Engineer: One arginine stands out on this target. It sits near the end of a helix, just before a short loop, and a binder can use both its charged side chain and its backbone. The target is a CinA family protein from Terrimonas ferruginea, possibly only one domain of it. Its sequence is: MINANLLNPIRDHLIQEQETLAVAESVTSGLLQFMFSQVDEASRFYEGGITVYNLQQKIRQLAVDPVHARQTNCVSEKVAEQMAKHVARLFGSNWGIGITGYASPVPEGNNKVYAYLAIAHGKEICYKGRLEAPEENAMAANQNYYAKSALTKLLMCLEQVVS

Engineer: The binder is an 89-residue minibinder, and it is the first template: GKTLEEVAEEIFGEDDEEAYFMVLRLRFLFDDFVDDLYGDADDVSEEDYDELAEKFSEKLTDYVKEAEGITLTDDQIAELIDALLAELQ

Predicted starting complex, target first:
Amino acid sequence: MINANLLNPIRDHLIQEQETLAVAESVTSGLLQFMFSQVDEASRFYEGGITVYNLQQKIRQLAVDPVHARQTNCVSEKVAEQMAKHVARLFGSNWGIGITGYASPVPEGNNKVYAYLAIAHGKEICYKGRLEAPEENAMAANQNYYAKSALTKLLMCLEQVVS
Amino acid sequence: GKTLEEVAEEIFGEDDEEAYFMVLRLRFLFDDFVDDLYGDADDVSEEDYDELAEKFSEKLTDYVKEAEGITLTDDQIAELIDALLAELQ
């Protein structure tokens, strides 16, 4: 299983704490959802997810702020934060992940390749940040990097919530 | 008073699953707005309701127009906000 070194500890933390997770994807287009589905006992912690691939679906499905989303082409820290918080509420999970960005150079992103990732636990944002990727990479490589980065940051969040 | 579900059915369609999903989205938007403005919904008192209604009405109007292409009337805005405020208690 790919990424077992991240996925297995994530599962073990969530099951131990009796907590659940949902994901909202845009640029990663279901890849993160697929990664969680590969884990033994996934049904004990993984509620599922949604891919909201355009402005209208982010607005309609996850109540992303339309004015801000339009101004930023849906690629901002705030959009990722709203996706993370609202997907957790939609699925009734403790944790939510939101990711939005560019997998290839396009004019809307000034020909840069980057994404915003946010991770929510309840009402709190445990992680928010920008992920940078090389402009010359194939689109699929960047999508995989973003999804793996989400796993890495989630595991960091889970390890730091322990008191 | 009318529930948020009843108001949404009148505005967005009474026998349409879209009213149900609109209710969910309005709750997400409102709860997020309350948390941003006051930090915690438990810290909101009835003295805050007029300010909350005034400030949220613009965001509500913008959201519904962008999501459904509907321009809400003043009466529809008031009904939606009253129903959302009732859910805080």

Analyst: That arginine is Arg60 of the target. The loop after it, Ala63 to Asp65, and the helices on either side form the rest of the site. In the starting design, the binder's second and third helices cover this surface. Keep in mind that all the structures and binding outcomes we discuss are computed, not measured.

Engineer: The first trial is Tyr63Phe, in the binder's third helix. Tyr63 packs against the target's Ile59, Ala63 and Pro66, and its side chain hydrogen-bonds to the backbone of Ile59. The mutation keeps the ring and removes the hydroxyl. Is the binder improved by it?

Analyst: It appears not; predicted binding worsens, and the template stays as it is. The model gives no trustworthy placement for the variant, so there are no new contacts to read. The likely reason is the lost hydroxyl, which leaves the side chain unable to make that hydrogen bond.

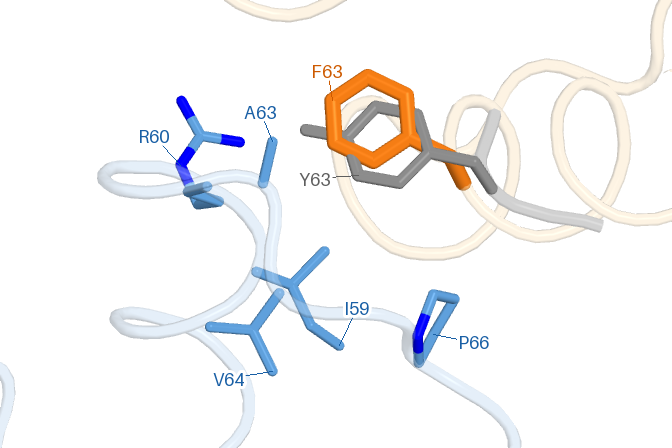
Close-up of Tyr63Phe, with the old side chain in gray, the new one in orange and the target's Ile59, Arg60, Ala63, Val64 and Pro66 in blue. Only one of the repeated predictions is pictured each time, with dashes for its possible hydrogen bonds; the description keeps to bonds found in a majority of the models.

Engineer: Next is Leu29Gln, in the second helix. Leu29 only grazes the target's Ala63, and glutamine swaps its greasy side chain for a polar one. Does that make this a weaker binder of the target?

Analyst: Yes, a weaker binder by prediction, so Leu29 stays. Again the variant's pose is too uncertain to interpret. Perhaps a polar side chain is simply a poor neighbor for the nonpolar Ala63, though so light a contact is thin evidence.

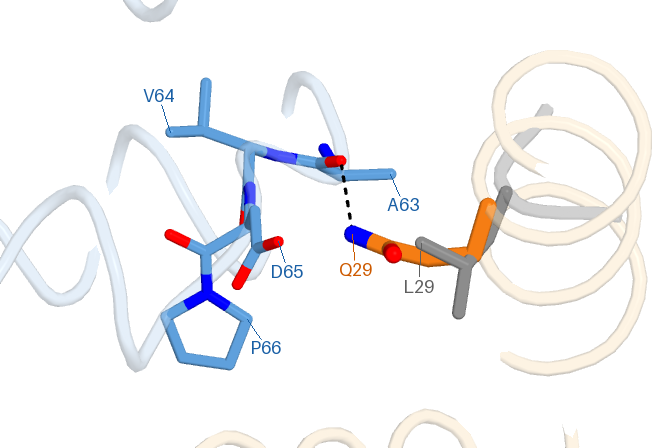
Close-up of Leu29Gln beside the target's Ala63, Val64, Asp65 and Pro66.

Engineer: Now Lys59Arg, in the third helix. Lys59 forms a salt bridge with the target's Asp65, and it also sits near Lys78, a like charge. The mutation keeps the positive charge on a larger group. Up, down or flat?

Analyst: Down, in the predictions, and the template is unchanged. Arginine could also pair with an aspartate, so charge alone doesn't account for the drop. With no reliable pose for the variant, the cause stays open.

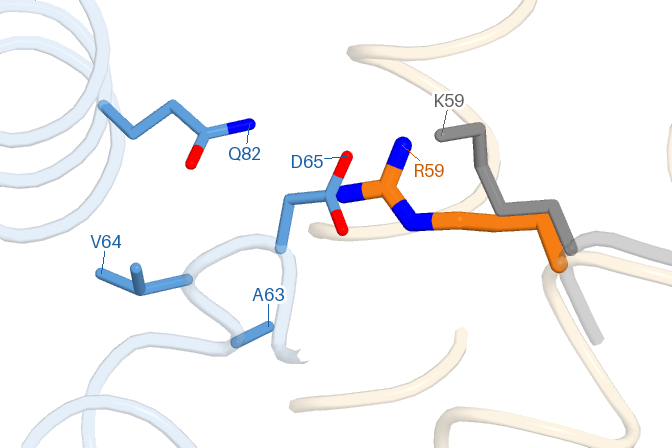
Close-up of Lys59Arg, with the target's Ala63, Val64, Asp65 and Gln82.

Engineer: This trial has two mutations, Phe28Trp in the second helix and Glu66Leu in the third. Phe28 packs on the target's Ala63, His86, Arg89 and Leu90. Glu66 packs on Ile59 and Pro66 and forms a salt bridge with Arg70. Is it correct to say that the pair outperforms the template?

Analyst: Incorrect; predicted performance is on par, and neither mutation is carried forward. Trp28 keeps all of Phe28's contacts and adds Leu62. Leu66 still packs on Ile59 and Pro66, but it can't pair with Arg70. Elsewhere, the binder's Asp31 loses its salt bridge with Arg89. The gains and losses may roughly cancel.

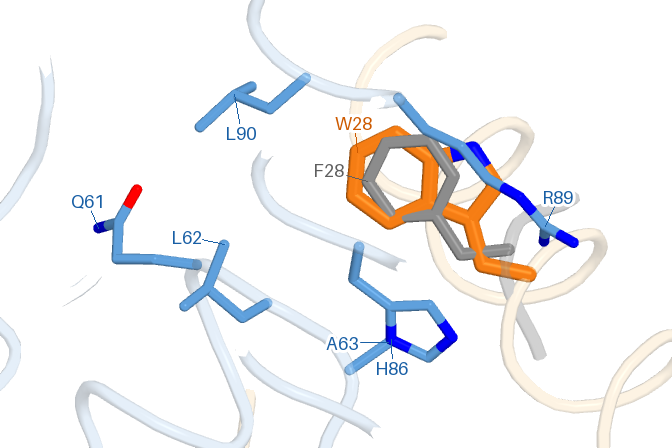
Close-up of Phe28Trp, with the target's Gln61, Leu62, Ala63, His86, Arg89 and Leu90.

Engineer: Ala67Ile is a single mutation in the third helix. Ala67 touches the target through its own backbone, which hydrogen-bonds to Arg60. Isoleucine adds bulk and grease. Good or bad for binding?

Analyst: Neither good nor bad, as predicted, so Ala67 remains in the template. Ile67 packs on Ile59 and Arg60, but the backbone hydrogen bond is gone, and so is the salt bridge between the binder's Glu68 and Arg60. The added nonpolar contact may only make up for those losses.

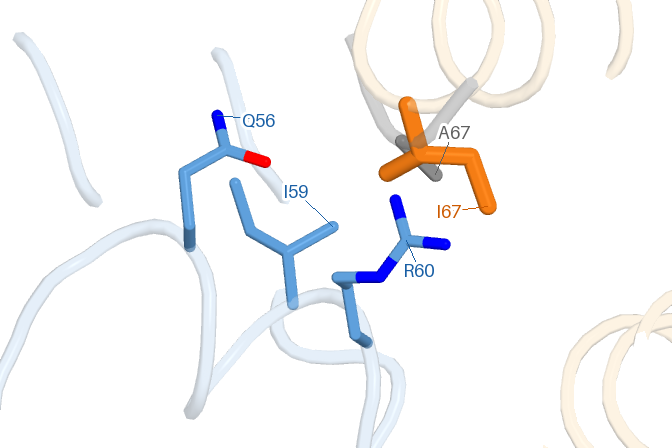
Close-up of Ala67Ile, with the target's Gln56, Ile59 and Arg60.

Engineer: Two acidic residues of the second helix change next: Asp32Tyr and Asp35Trp. Asp32 forms a salt bridge with the target's Lys85, and Asp35 forms one with Lys123. Is the binder improved by giving up both charges for aromatic rings?

Analyst: It appears not; the prediction is essentially unchanged, and the template keeps both aspartates. The whole binder shifts on the target. Tyr32 now packs on Ala63 and Arg89, while Trp35 lies against Lys85, Arg89 and Lys123. Phe28 loses His86 and Arg89, and Arg25 loses its hydrogen bond to the backbone of Arg60. New ring contacts seem to replace old ones without a net gain.

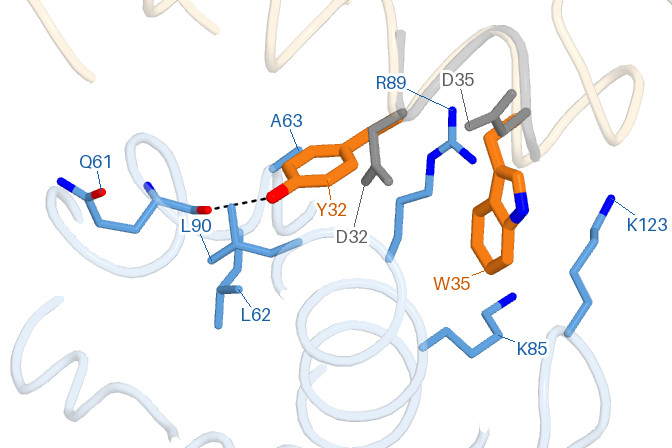
Close-up of Asp32Tyr and Asp35Trp, the old binder laid onto the new pose, with the target's Gln61, Leu62, Ala63, Lys85, Arg89, Leu90 and Lys123.

Engineer: Asp35 comes up again, this time as Asp35Leu together with Glu66Lys. In the template, Asp35 pairs with the target's Lys123 and Glu66 pairs with Arg70. I wonder whether this change makes a weaker binder.

Analyst: Yes, a much weaker one by prediction, and the template stands. No dependable pose comes with it. Both salt bridges lose their acidic partner, and Lys66 would bring a positive charge toward the positive Arg70. That may explain the drop, but the trial can't divide the blame between the two mutations.

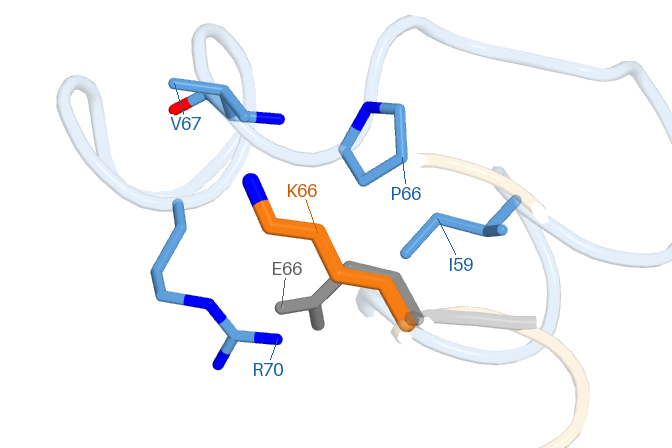
Close-up of Glu66Lys, laid onto the earlier design's pose, with the target's Ile59, Pro66, Val67 and Arg70.

Engineer: Then Arg25Glu in the second helix, combined with Ala67Tyr in the third. Arg25 packs on the target's Arg60 and hydrogen-bonds to its backbone, despite the like charges nearby. Ala67 makes its backbone hydrogen bond to Arg60. Up, down or flat?

Analyst: Down, and steeply, in the predictions; both original residues stay. The variant's placement can't be trusted. One plausible reason is the loss of Arg25's hydrogen bond, but Tyr67 arrives at the same time, so neither mutation can be singled out.

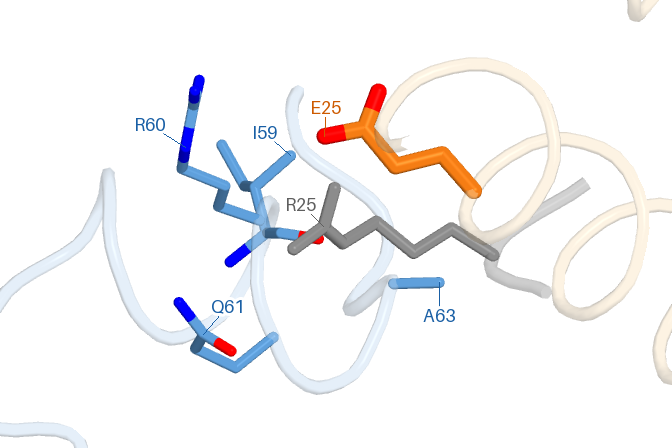
Close-up of Arg25Glu, with the target's Ile59, Arg60, Gln61 and Ala63.

Engineer: Arg25 also changes in the next trial, to isoleucine, alongside Arg27Lys. Arg27 hardly reaches the target, with only a faint contact to Arg89. Is it correct to say that Arg25Ile plus Arg27Lys outperforms the template?

Analyst: Incorrect; it falls far short in the predictions, and the template doesn't change. Once more there is no pose firm enough to read. Isoleucine has no polar group to hydrogen-bond with the target's backbone, which is a likely cause. Arg27Lys keeps its charge at a marginal contact, but its share is untested.

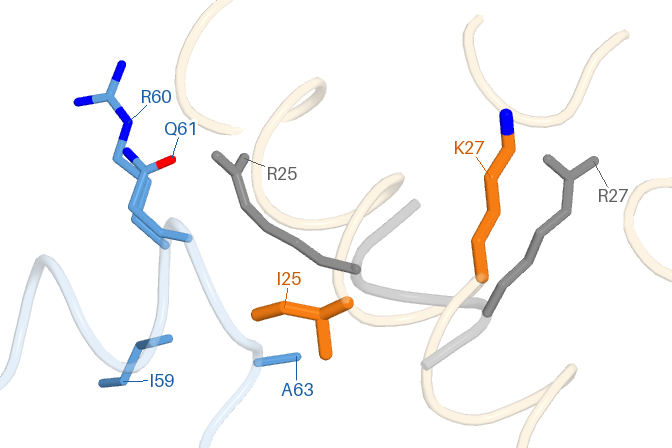
Close-up of Arg25Ile and Arg27Lys, with the target's Ile59, Arg60, Gln61 and Ala63.

Engineer: Glu47Asp is a small change in the third helix, the same charge on a shorter side chain. Glu47 has no steady contact with the target. Good or bad for binding?

Analyst: Neither, by prediction, and Glu47 stays. Asp47 doesn't settle on the target either, so the likely reason is that this position lies outside the interface.

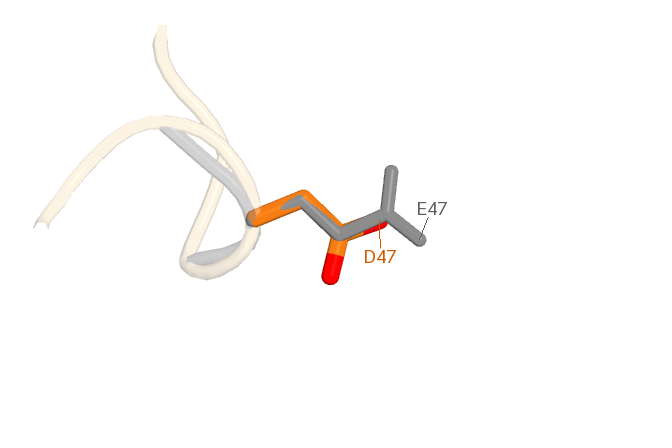
Close-up of Glu47Asp, the old binder laid onto the new pose, with no target residue close enough to be drawn.

Engineer: Phe28Trp returns, now paired with Glu66Tyr. The old contacts are as before: Phe28 on Ala63, His86, Arg89 and Leu90, and Glu66 on Ile59 and Pro66 with its salt bridge to Arg70. Is the binder improved by this pair?

Analyst: It appears so; predicted binding is better, and both mutations enter the template. Trp28 again adds Leu62. Tyr66 packs on Pro66, while its backbone hydrogen-bonds to Gln56. The earlier pair had the same Trp28 with Leu66 and came out level, so beside Trp28, tyrosine is favored over leucine at 66. An aromatic ring may suit this patch better, though the contacts don't prove it.

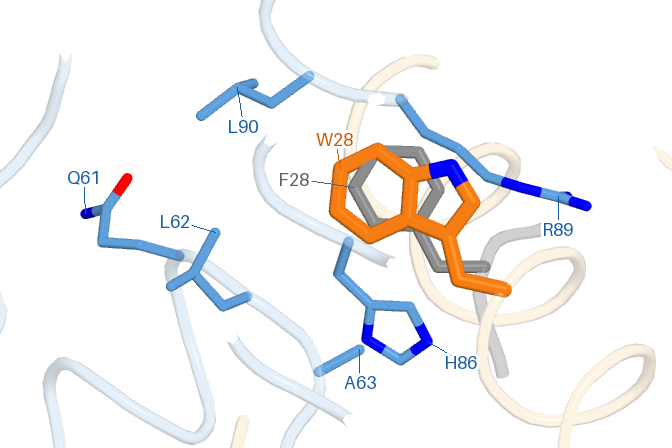
Close-up of Phe28Trp, with the target's Gln61, Leu62, Ala63, His86, Arg89 and Leu90.

Engineer: From the new template, the trial is Asp32Tyr with Glu68Phe. Asp32 now hydrogen-bonds to the target's Gln82 and His86 and pairs with Lys85. Glu68, in the third helix, forms a salt bridge with Arg60. Does this make a weaker binder?

Analyst: Yes, far weaker as modelled, so both acidic residues remain. Tyr32 keeps a hydrogen bond to His86 and packs on Arg89, but it loses Gln82 and Lys85. Phe68 only brushes Arg60. The loss of two acidic partners for basic residues probably hurts, but the two effects can't be separated.

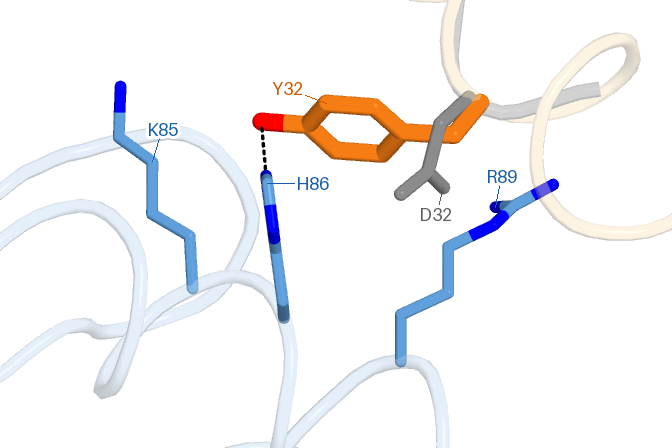
Close-up of Asp32Tyr, the old binder laid onto the new pose, with the target's Lys85, His86 and Arg89.

Engineer: Asp62Met is alone this time, in the third helix. Asp62 packs on the target's Val67, a charged side chain against a nonpolar one. Up, down or flat?

Analyst: Up, and by a wide margin in the predictions; Met62 joins the template. It packs on both Pro66 and Val67. Nearby, the binder's Leu29 gains contact with Asp65 and Glu58 with Val67, though two hydrogen bonds to the target's backbone are lost, from Arg25 and Tyr63. The likely reason is that a nonpolar side chain suits this nonpolar patch better than a charge does.

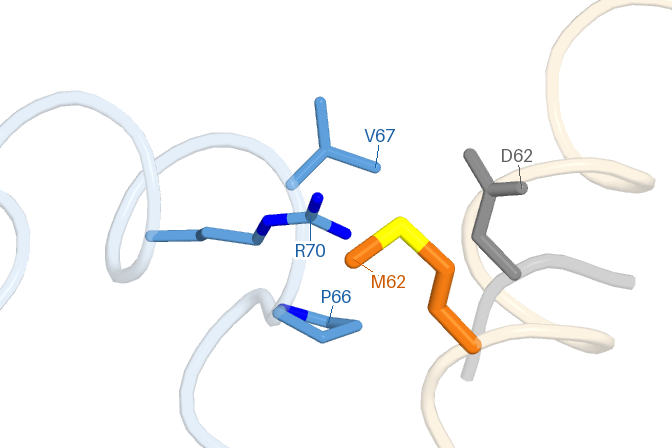
Close-up of Asp62Met, with the target's Pro66, Val67 and Arg70.

Engineer: Tyr63Phe is back, now with Glu68Ala. In this template, Tyr63 packs on Ile59 and Ala63 and hydrogen-bonds to the backbone of Arg60, while Glu68 holds its salt bridge with Arg60. Is it correct to say that the double mutant outperforms the template?

Analyst: Correct, by prediction; it is better, and both mutations are carried forward. Phe63 keeps the packing on Ile59 and Ala63 without the hydrogen bond, and Ala68 makes only slight contact with Arg60. The contacts show losses and no clear gain, so they don't explain the improvement. Tyr63Phe alone does worse in the starting design, but the background differs here too, so Glu68Ala can't be given the credit.

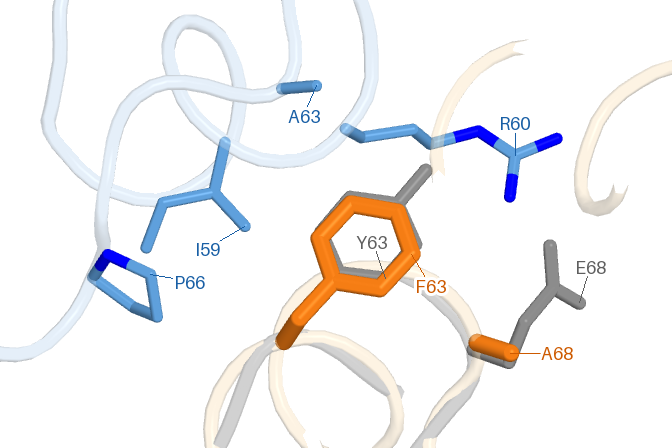
Close-up of Tyr63Phe and Glu68Ala, with the target's Ile59, Arg60, Ala63 and Pro66.

Engineer: Arg25Pro is tried by itself. Arg25 packs on the target's Ala63 and hydrogen-bonds to the backbone of Gln61. Good or bad for binding?

Analyst: Bad, and severely so in the predictions; Arg25 stays. Pro25 has only weak contact with Arg60 and Ala63. The lost side-chain hydrogen bond is a likely reason, and it fits all three replacements tried here.

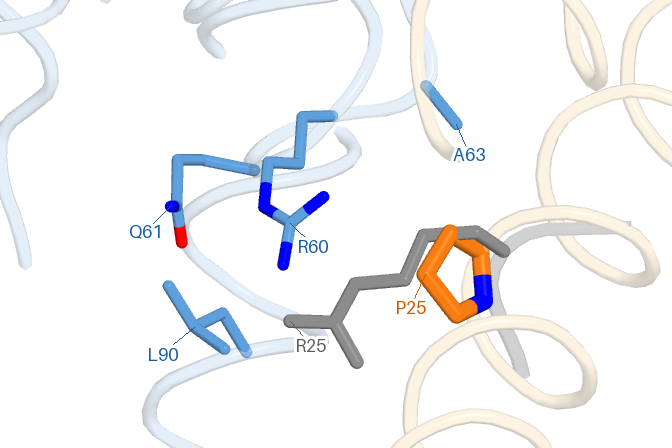
Close-up of Arg25Pro, with the target's Arg60, Gln61, Ala63 and Leu90.

Engineer: So which design is the overall best?

Analyst: The template that carries Phe28Trp, Asp62Met, Tyr63Phe, Glu66Tyr and Glu68Ala. It is predicted to bind far better than the starting design. Its sequence is: GKTLEEVAEEIFGEDDEEAYFMVLRLRWLFDDFVDDLYGDADDVSEEDYDELAEKFSEKLTMFVKYAAGITLTDDQIAELIDALLAELQ

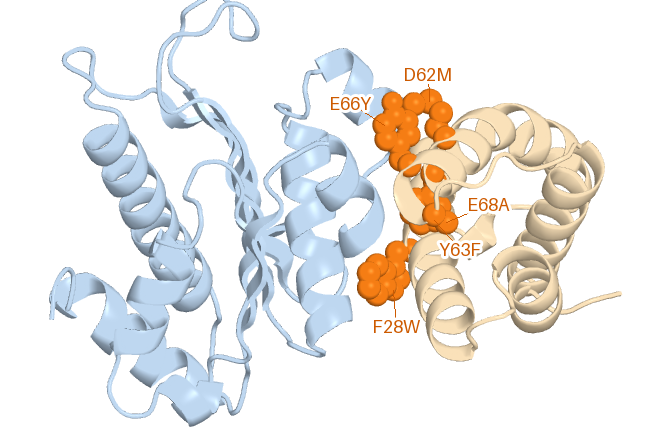
The whole final complex, with the target in pale blue, the binder in pale orange and the side chains that differ from the start as orange spheres.

Engineer: What does this target want from a binder?

Analyst: The predictions favor a nonpolar center with well-placed charges around it. At 28, a large aromatic ring covers Ala63, His86, Arg89 and Leu90. At 62, a nonpolar side chain such as methionine suits Pro66 and Val67, and this is the clearest single gain. Position 63 wants an aromatic ring on Ile59 and Ala63, though whether it needs the hydroxyl seems to depend on the background. At 66, tyrosine is favored over leucine beside Trp28. Leu29 is best left nonpolar.

Among the polar positions, Arg25 matters most, since every replacement is predicted to be far worse, although two of them came with a second mutation. Lys59 pairs with Asp65, and even arginine is a step down. Asp32 is worth keeping for Lys85, Gln82 and His86, with some doubt, because tyrosine there was tried only in pairs, once level and once far worse. Arg60 itself can still be paired from Glu18 after Glu68 is gone.

What to avoid is a charge against the Pro66 and Val67 patch, a polar side chain at 29, and, more tentatively, a positive charge at 66 near Arg70. Position 67 tolerates isoleucine without gaining from it, and position 47 offers little to work with.